The binder covered a largely nonpolar helical surface, edged by acidic residues and adjoining loops and strands, on a YubB ferredoxin-like domain-containing protein from Alphaproteobacteria.

Target sequence: MPDCASASITIGGRVSPEQFVTLCRLIADEDLRVEDEGDIFSPESRIEGQSLQLFDHQAIGGHFPVLELWCLQNGLSYSRWCAGYSGSWLPHREVFTGNGEVVTYPANENGATVATREILDQHDSLTSLRAWFAAADVQIPPLEITADDTSSADASPRDRADKEESGDGEGEQRSELQKGNAS

Starting 64-residue minibinder: NNITIKKLLEIMELLSRFPDGPKQLRKVIEIFKKSPGYEEFKRIVREKYKDNPSFQYALKLIDQ

This is the structural model for those sequences.
């Protein structure tokens, strides 16, 4: 029997429409819920102005491996909590804010961040400890769908008249220009 | 990117312990294939996991 535990993941940030389609497929492949019971995720589960929270009562290792990696690859923020699994791990929260490091914080079975004695000893002031909690409890931004920014109305970098057709992927590259005997 | 490679290695270690791991590992590799760090990731896996029986499927995937 694999070690599984209840877990949740909250995802936020900006995605293109194509990224949102991909995200929805990844979520659907995992049969994730938007509430603790009853409601399976659908694209309409995303609410404008809100982050997206997903649940799994039997998350493998308390993780969402595909979603966590996808968020890292696309610069999306996430906060994952999982319940403890006796003899293997304690409840914890893992946070990624779209860049920088992925950081793990102790939590309880209700999802609240807790400071152990070791954490307390690492901080010289209440201000430092409060900053640590603020990082653990960071608000994940709304999950927003935004078009690629090619809409600078007057932007016309180069004339690629044929981008519309079935043919595609024709980069206007200057690689041939690099054959010159530069010095 | 170093953060993504570190996370991916942790994910591979996790998935190696589960019967459904190969299915998820294929998805994970397909996601990372498009990343600039993929070549370095392949080098790390080949160096550190070359003789690990649990990672032979992952090694086969990165050799595609």
């Amino acid at each position: 029997m694999p070690d599984c535990a209840s877990a949740s993941i909250t995802i936020g940030g900006r995605v293109s429409p194509e990224q949102f389609v991909t995200l929805c497929r990844l979520i659907a492949d995992e049969d994730l819920r938007v509430e603790d019971e009853g409601d399976i995720f659908s694209p309409e589960s995303r609410i404008e102005g809100q982050s997206l929270q997903l649940f799994d009562h039997q998350a493998i290792g308390g993780h969402f491996p595909v979603l966590e990696l996808w968020c890292l690859q696309n610069g999306l923020s996430y906060s994952r909590w999982c319940a403890g699994y006796s003899g293997s791990w304690l409840p914890h929260r893992e946070v990624f804010t779209g860049n920088g490091e992925v950081v793990t914080y102790p939590a309880n079975e209700n999802g609240a961040t807790v400071a152990t004695r070791e954490i307390l000893d690492q901080h010289d002031s209440l201000t430092s400890l409060r900053a640590w909690f603020a990082a653990a409890d960071v608000q994940i931004p709304p999950l927003e769908i935004t078009a690629d920014d090619t809409s600078s109305a007057d932007a016309s970098p180069r004339d690629r008249a044929d981008k519309e057709e079935s043919g595609d992927g024709e980069g206007e590259q200057r690689s041939e220009l690099q054959k010159g005997n530069a010095s | 990117n170093n953060i993504t490679i570190k996370k991916l290695l942790e994910i591979m270690e996790l998935l190696s312990r589960f019967p459904d791991g190969p299915k998820q590992l294929r998805k994970v590799i397909e996601i990372f294939k498009k990343s600039p760090g993929y070549e370095e990731f392949k080098r790390i896996v080949r160096e550190k996991y070359k003789d690990n029986p649990s990672f032979q499927y992952a090694l086969k995937l990165i050799d595609q």

All structures, and all effects of mutations on binding, were computed rather than measured.

The binder's first helix ran from I3, against target E101, to L14, against target H63, with K7 forming salt bridges to target E68 and E94. Its second helix set V28 and I31 against target V66 and L69. Each mutant was made from, and compared with, the best design so far, called the template.

## Mutant 1

V28→M left predicted affinity about the same. Methionine kept valine's contacts with target V66 and L69 and also reached P65, while the binder shifted position. The site apparently accommodated a longer, flexible side chain without benefit, and valine was retained.

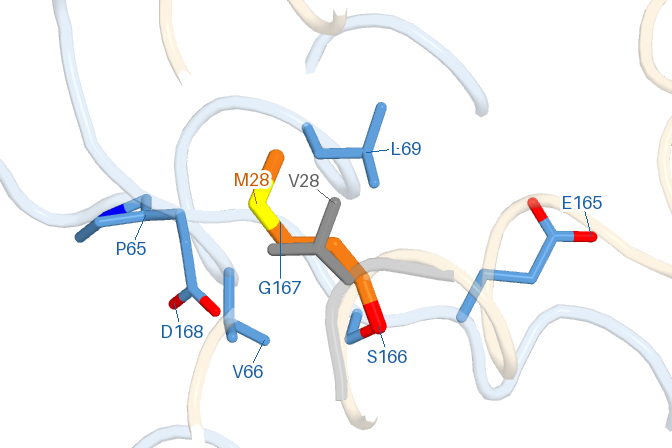
V28→M, with the old binder overlaid on the new pose, showing the old side chain in gray, the new in orange, and target residues including P65, V66 and L69 in blue. Dashes in these pictures mark polar contacts in a single prediction; a bond that most other predictions lack is treated as absent in the text.

## Mutant 2

The predicted effect of T4→S was neutral. Threonine only grazed target L69, L72 and Q73, whereas serine hydrogen-bonded to Q73. Such a bond may merely replace one to water, and the mutation was not kept.

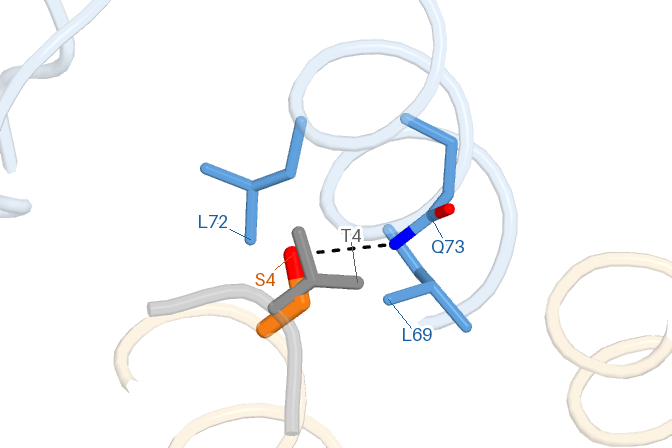
T4→S beside target L69, L72 and Q73.

## Mutant 3

V28→D caused a large predicted loss, and the binder could not be placed reliably. Valine had rested on target V66 and L69, where a carboxylate would probably shed water without finding a polar partner.

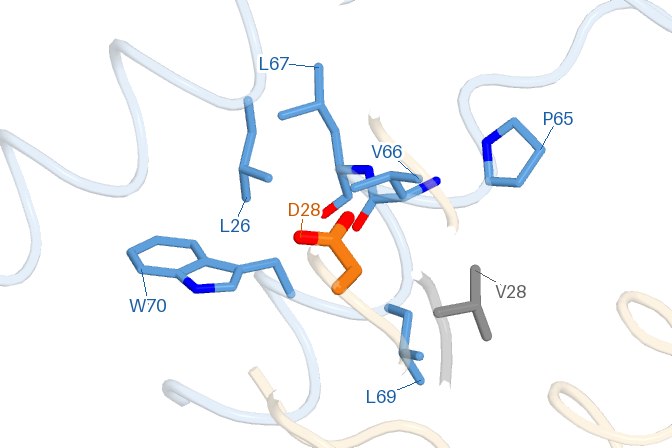
V28→D, overlaid on the earlier pose, near target P65, V66 and L69.

## Mutant 4

With I31→V, computed binding went up, and this mutant became the template. The shorter side chain gave up target V66 but stayed against L69 and W70, and a backbone hydrogen bond to Q73 appeared. Binder I3 gained target V102, while binder K27 and V28 lost packing against target V66 and L69, respectively. Removing one carbon may have let the helices settle more favorably.

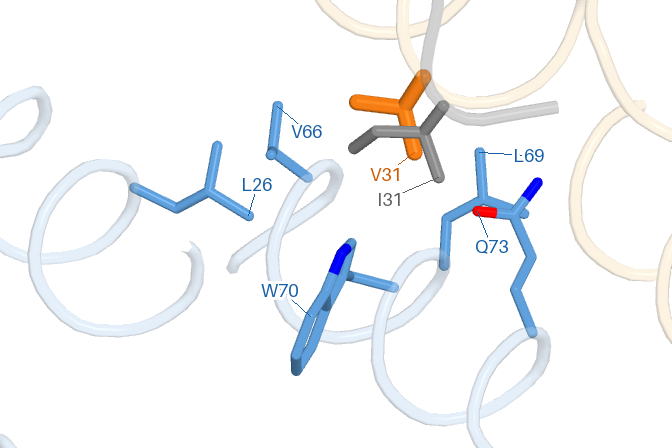
I31→V among target V66, L69, W70 and Q73.

## Mutant 5

Predicted affinity decreased with I3→T + I11→V. Binder I3 had lain against target F96, E101 and V102; threonine hydrogen-bonded to E101 and the G100 backbone but lost F96 and V102. Binder V11 kept target P65 and added L69. The polar contacts may not have repaid the lost nonpolar packing, although neither mutation was tested alone.

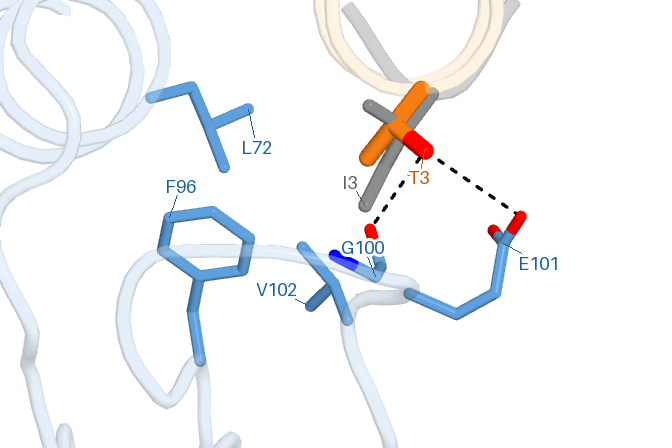
I3→T near target F96, G100, E101 and V102.

## Mutant 6

I11→N + L15→M + Q24→G + F32→Y was predicted to diminish binding sharply, and no dependable complex emerged. In the template, I11 had met target P65, F32 had met L69, and Q24 and, marginally, L15 had touched I60. An amide facing proline and a helix-weakening glycine were both plausible liabilities.

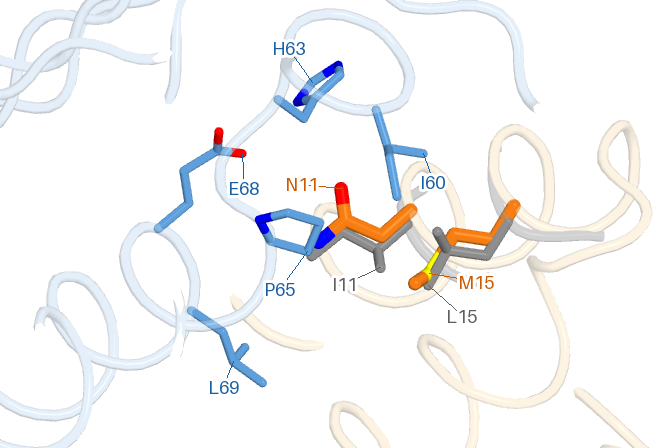
I11→N + L15→M, overlaid on the earlier pose, near target I60, H63 and P65.

## Mutant 7

For I3→Q + R17→W + Q24→I + V31→N, the predicted effect was negative. Binder Q3 hydrogen-bonded to the target V102 backbone but left F96. Position 17 lost its salt bridge to target D3, position 24 lost target I60, and N31 only brushed target W70 and Q73. The cost could have arisen at any of these sites.

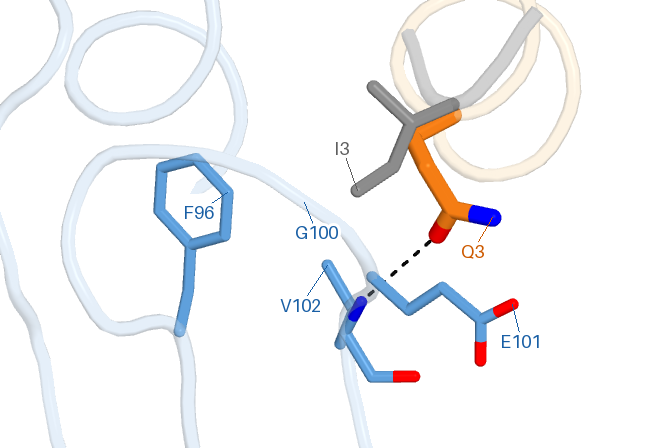
I3→Q beside target F96, E101 and V102.

## Mutant 8

Computed binding held steady with R17→H + F18→Q, and the template stood. Histidine lost the salt bridge to target D3. Phenylalanine had covered target P2, D3 and I60; glutamine kept I60 and hydrogen-bonded to the D3 backbone, while binder P19 settled against target M1 and P2. These changes may have offset one another.

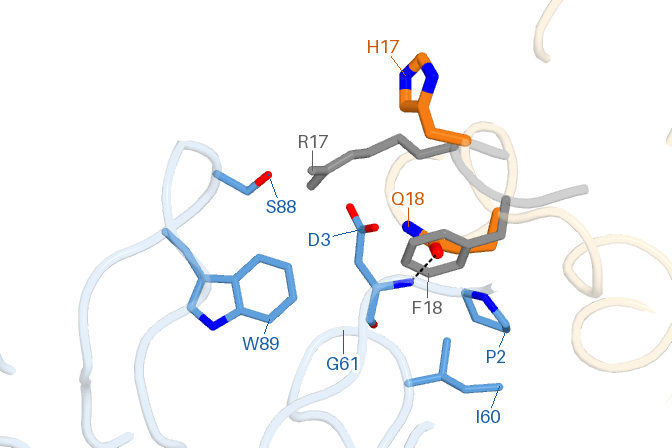
R17→H + F18→Q near target P2, D3 and I60.

## Mutant 9

I11→M + F32→Y produced a predicted loss. Methionine added target H63 to the existing P65 contact, and the ring at binder position 32 moved from target L69 to Q73. Binder K7 also came near the similarly charged target R80. These contacts did not clearly explain the loss.

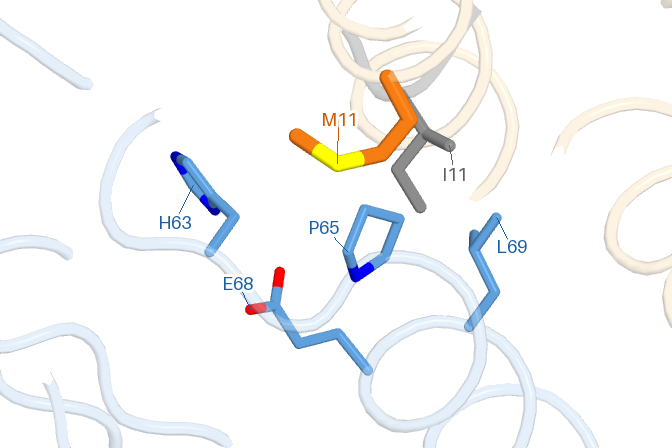
I11→M near target H63 and P65, with the old binder overlaid on the new pose.

## Mutant 10

L14→M + F18→Q was predicted to boost binding, and both mutations entered the template. Methionine kept leucine's contacts with target G61 and H63 and extended to I60. Glutamine hydrogen-bonded to the target D3 backbone and lay against D3 and I60, and binder P19 again met target M1 and P2. The gain came even though binder K7 approached target R80. Comparison with mutant 8 suggested a benefit from methionine, from retaining binder R17, or from both.

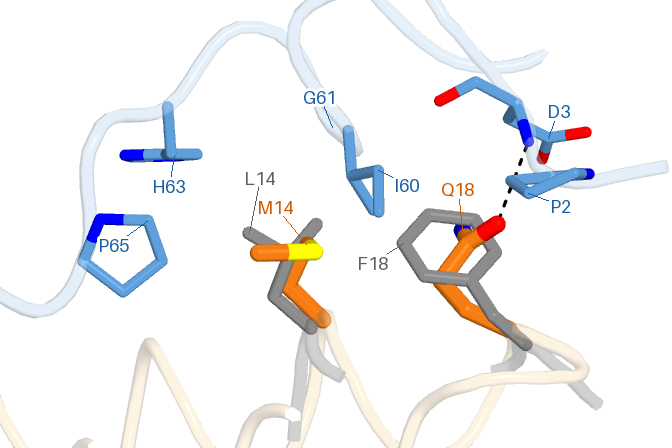
L14→M + F18→Q near target D3, I60, G61 and H63, with the old binder overlaid on the new pose.

## Mutant 11

Computed binding went down steeply with P19→F + P36→H, leaving the binder's placement uncertain. Binder P19 had rested on target M1 and P2, whereas P36 had no persistent contact. A bulky ring at position 19 or looser loops might have been responsible.

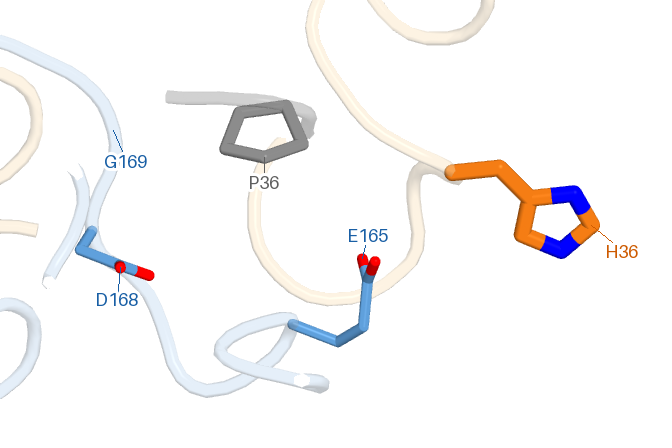
P36→H, overlaid on the earlier pose, with target E165, D168 and G169.

## Mutant 12

A large predicted loss followed N1→D + N2→I + Q18→I + F32→L, with no trustworthy binding geometry. Of the replaced residues, only Q18 had engaged the target substantially. An isoleucine side chain could not reproduce its hydrogen bond to the target D3 backbone, though the other mutations may also have disturbed the binder's fold.

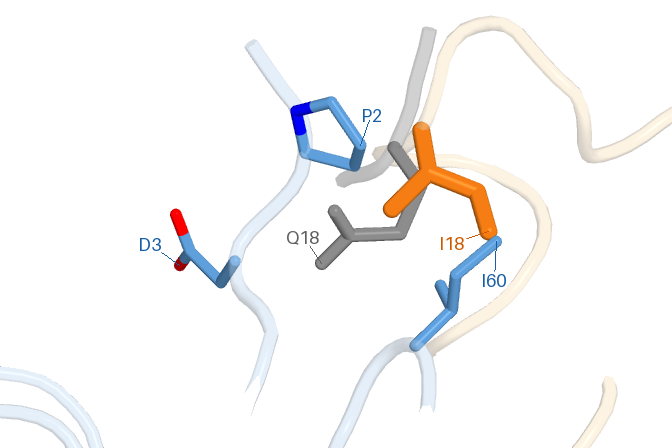
Q18→I beside target P2, D3 and I60.

## Mutant 13

N2→M + I3→E + K7→R + I11→T decreased predicted affinity. Binder position 2 stayed off the interface, arginine preserved the salt bridges to target E68 and E94, and threonine still met target P65. Glutamate hydrogen-bonded to the target V102 backbone but lost L72 and sat against acidic E101. Charge repulsion there, or added polarity at binder position 11, could have contributed.

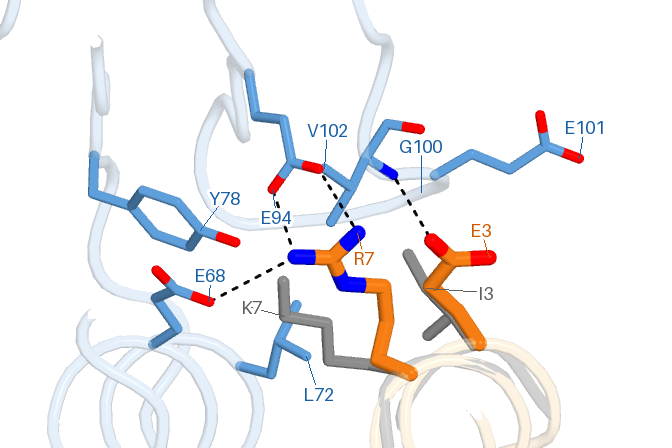
I3→E + K7→R among target E68, L72, E94, E101 and V102.

## Mutant 14

The predicted effect of K7→R + Q18→E + K27→Y + V28→E was strongly negative, and the interface could not be modelled with confidence. In the template's arrangement, one new glutamate would face target D3, and the other would replace valine against nonpolar P65 and L69. The latter echoed mutant 3, in which an acid at binder position 28 sufficed for a large predicted loss.

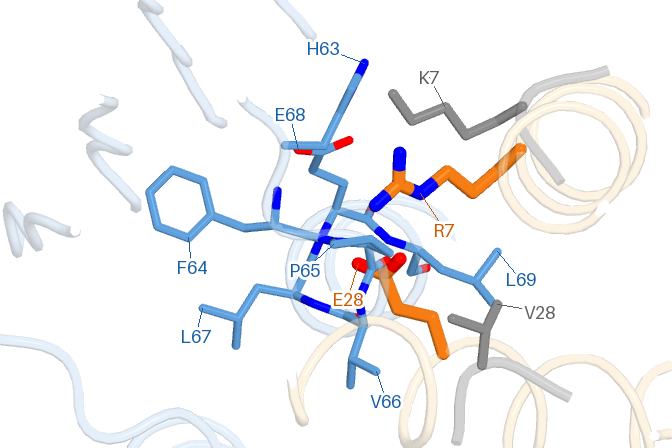
K7→R + V28→E, overlaid on the earlier pose, near target P65, V66, E68 and L69.

## Mutant 15

Predicted affinity increased with I11→L + P19→E + V28→I + Y38→Q, and all four were carried forward. Leucine reached target H63 as well as P65. Glutamate gave up proline's contact with target P2 but hydrogen-bonded to the M1 backbone. Isoleucine kept target P65 and exchanged L69 for V66, which binder K27 also packed against. Binder position 38 still made no lasting contact. A closer nonpolar fit and the new hydrogen bond were both possible contributors.

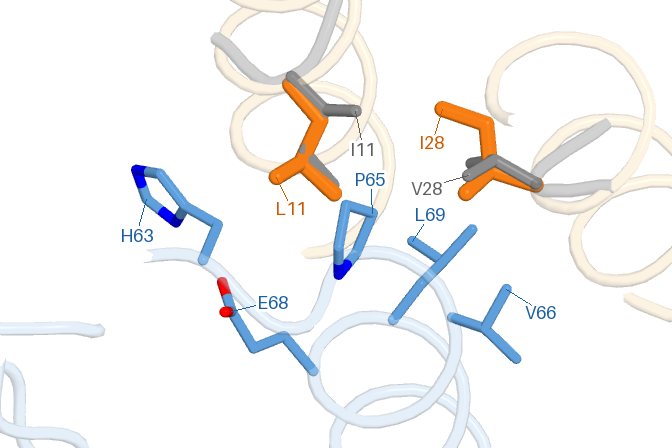
I11→L + V28→I against target H63, P65, V66 and L69.

## Mutant 16

I3→K + K7→E + E10→F + S35→K sent computed binding far down and yielded no reliable complex. Binder I3 had contacted target F96, E101 and V102, S35 had hydrogen-bonded to target Q73, and E10 had no stable target partner. The charge reversal at position 7 was a likely, though unisolated, cause, since it put an acid where lysine had paired with target E68 and E94.

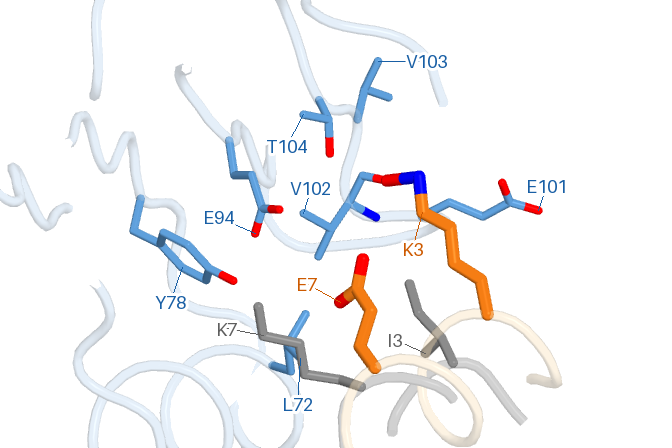
I3→K + K7→E near target L72, E94, E101 and V102.

## Mutant 17

With K7→N + L11→V + I28→W + F32→S, predicted affinity decreased greatly, and the binding mode was unresolved. Asparagine lacked the charge for lysine's salt bridges, valine offered less reach toward target H63, and tryptophan may have crowded target P65 and V66. Binder F32 had touched the target only lightly but might have supported the fold.

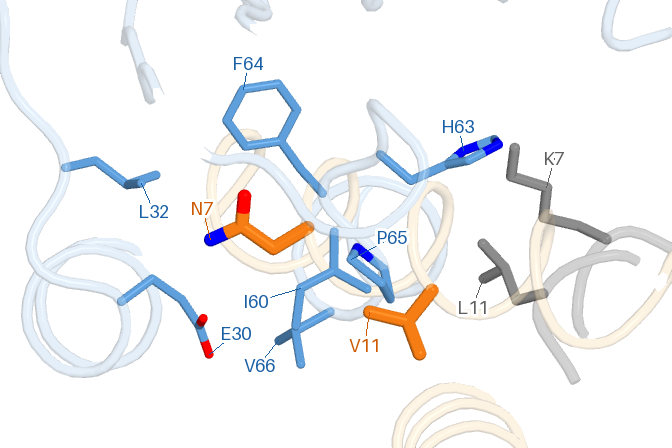
K7→N + L11→V, overlaid on the earlier pose, with target H63, P65 and V66.

## Mutant 18

N1→M + K27→R made no appreciable difference to computed binding and was not adopted. The binder's first residue remained unengaged. Arginine stayed against target V66 but lost lysine's salt bridge to E30, suggesting that this bridge was dispensable.

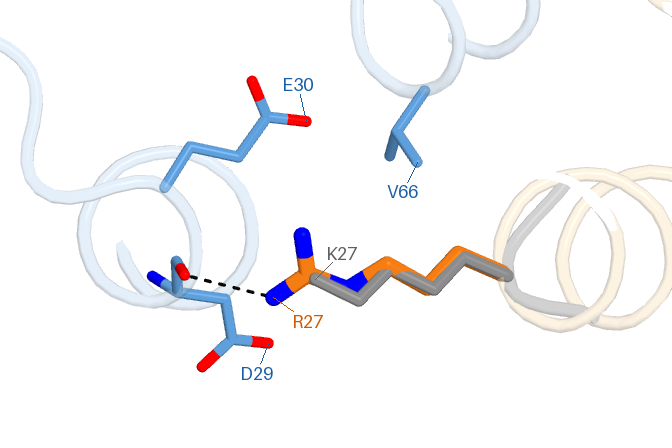
K27→R beside target D29, E30 and V66.

## Final design and target preferences

Mutant 15 was the best design overall, with a large predicted gain over the start and a confidently modelled interface. It carried I11→L + L14→M + F18→Q + P19→E + V28→I + I31→V + Y38→Q.

Final sequence: NNITIKKLLELMEMLSRQEDGPKQLRKIIEVFKKSPGQEEFKRIVREKYKDNPSFQYALKLIDQ

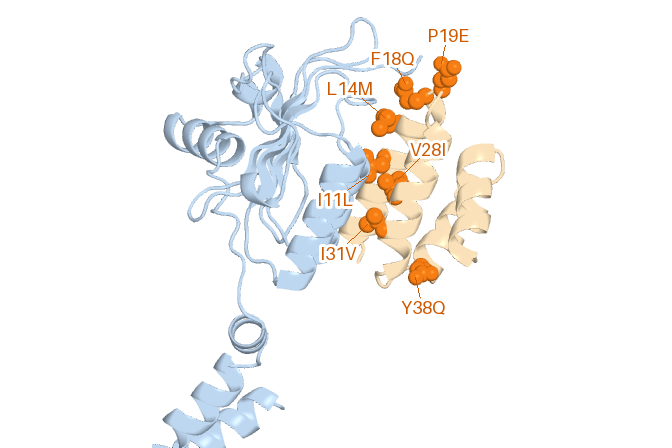
The final complex, with the target in pale blue, the binder in pale orange, and side chains that differ from the start as orange spheres.

The predictions favored moderately sized nonpolar side chains across the middle of the interface: binder L11 on target H63 and P65, M14 on the I60 loop, I28 on P65 and V66, and V31 on L69 and W70. Of the retained mutations, only I31→V was tested alone. At one end, the favored design kept binder I3 against target F96 and V102, and positively charged K7 paired with target E68 and E94. At the other, polar binder Q18 and E19 hydrogen-bonded to the backbone of target D3 and M1.

The clearest feature to avoid was an acid at binder position 28. On the weaker evidence of combined mutations, the predictions also disfavored polar residues at binder positions 3 and 11, loss of the positive charge at 7, tryptophan at 28, and replacement of F32. An added hydrogen bond or contact did not by itself ensure a predicted gain.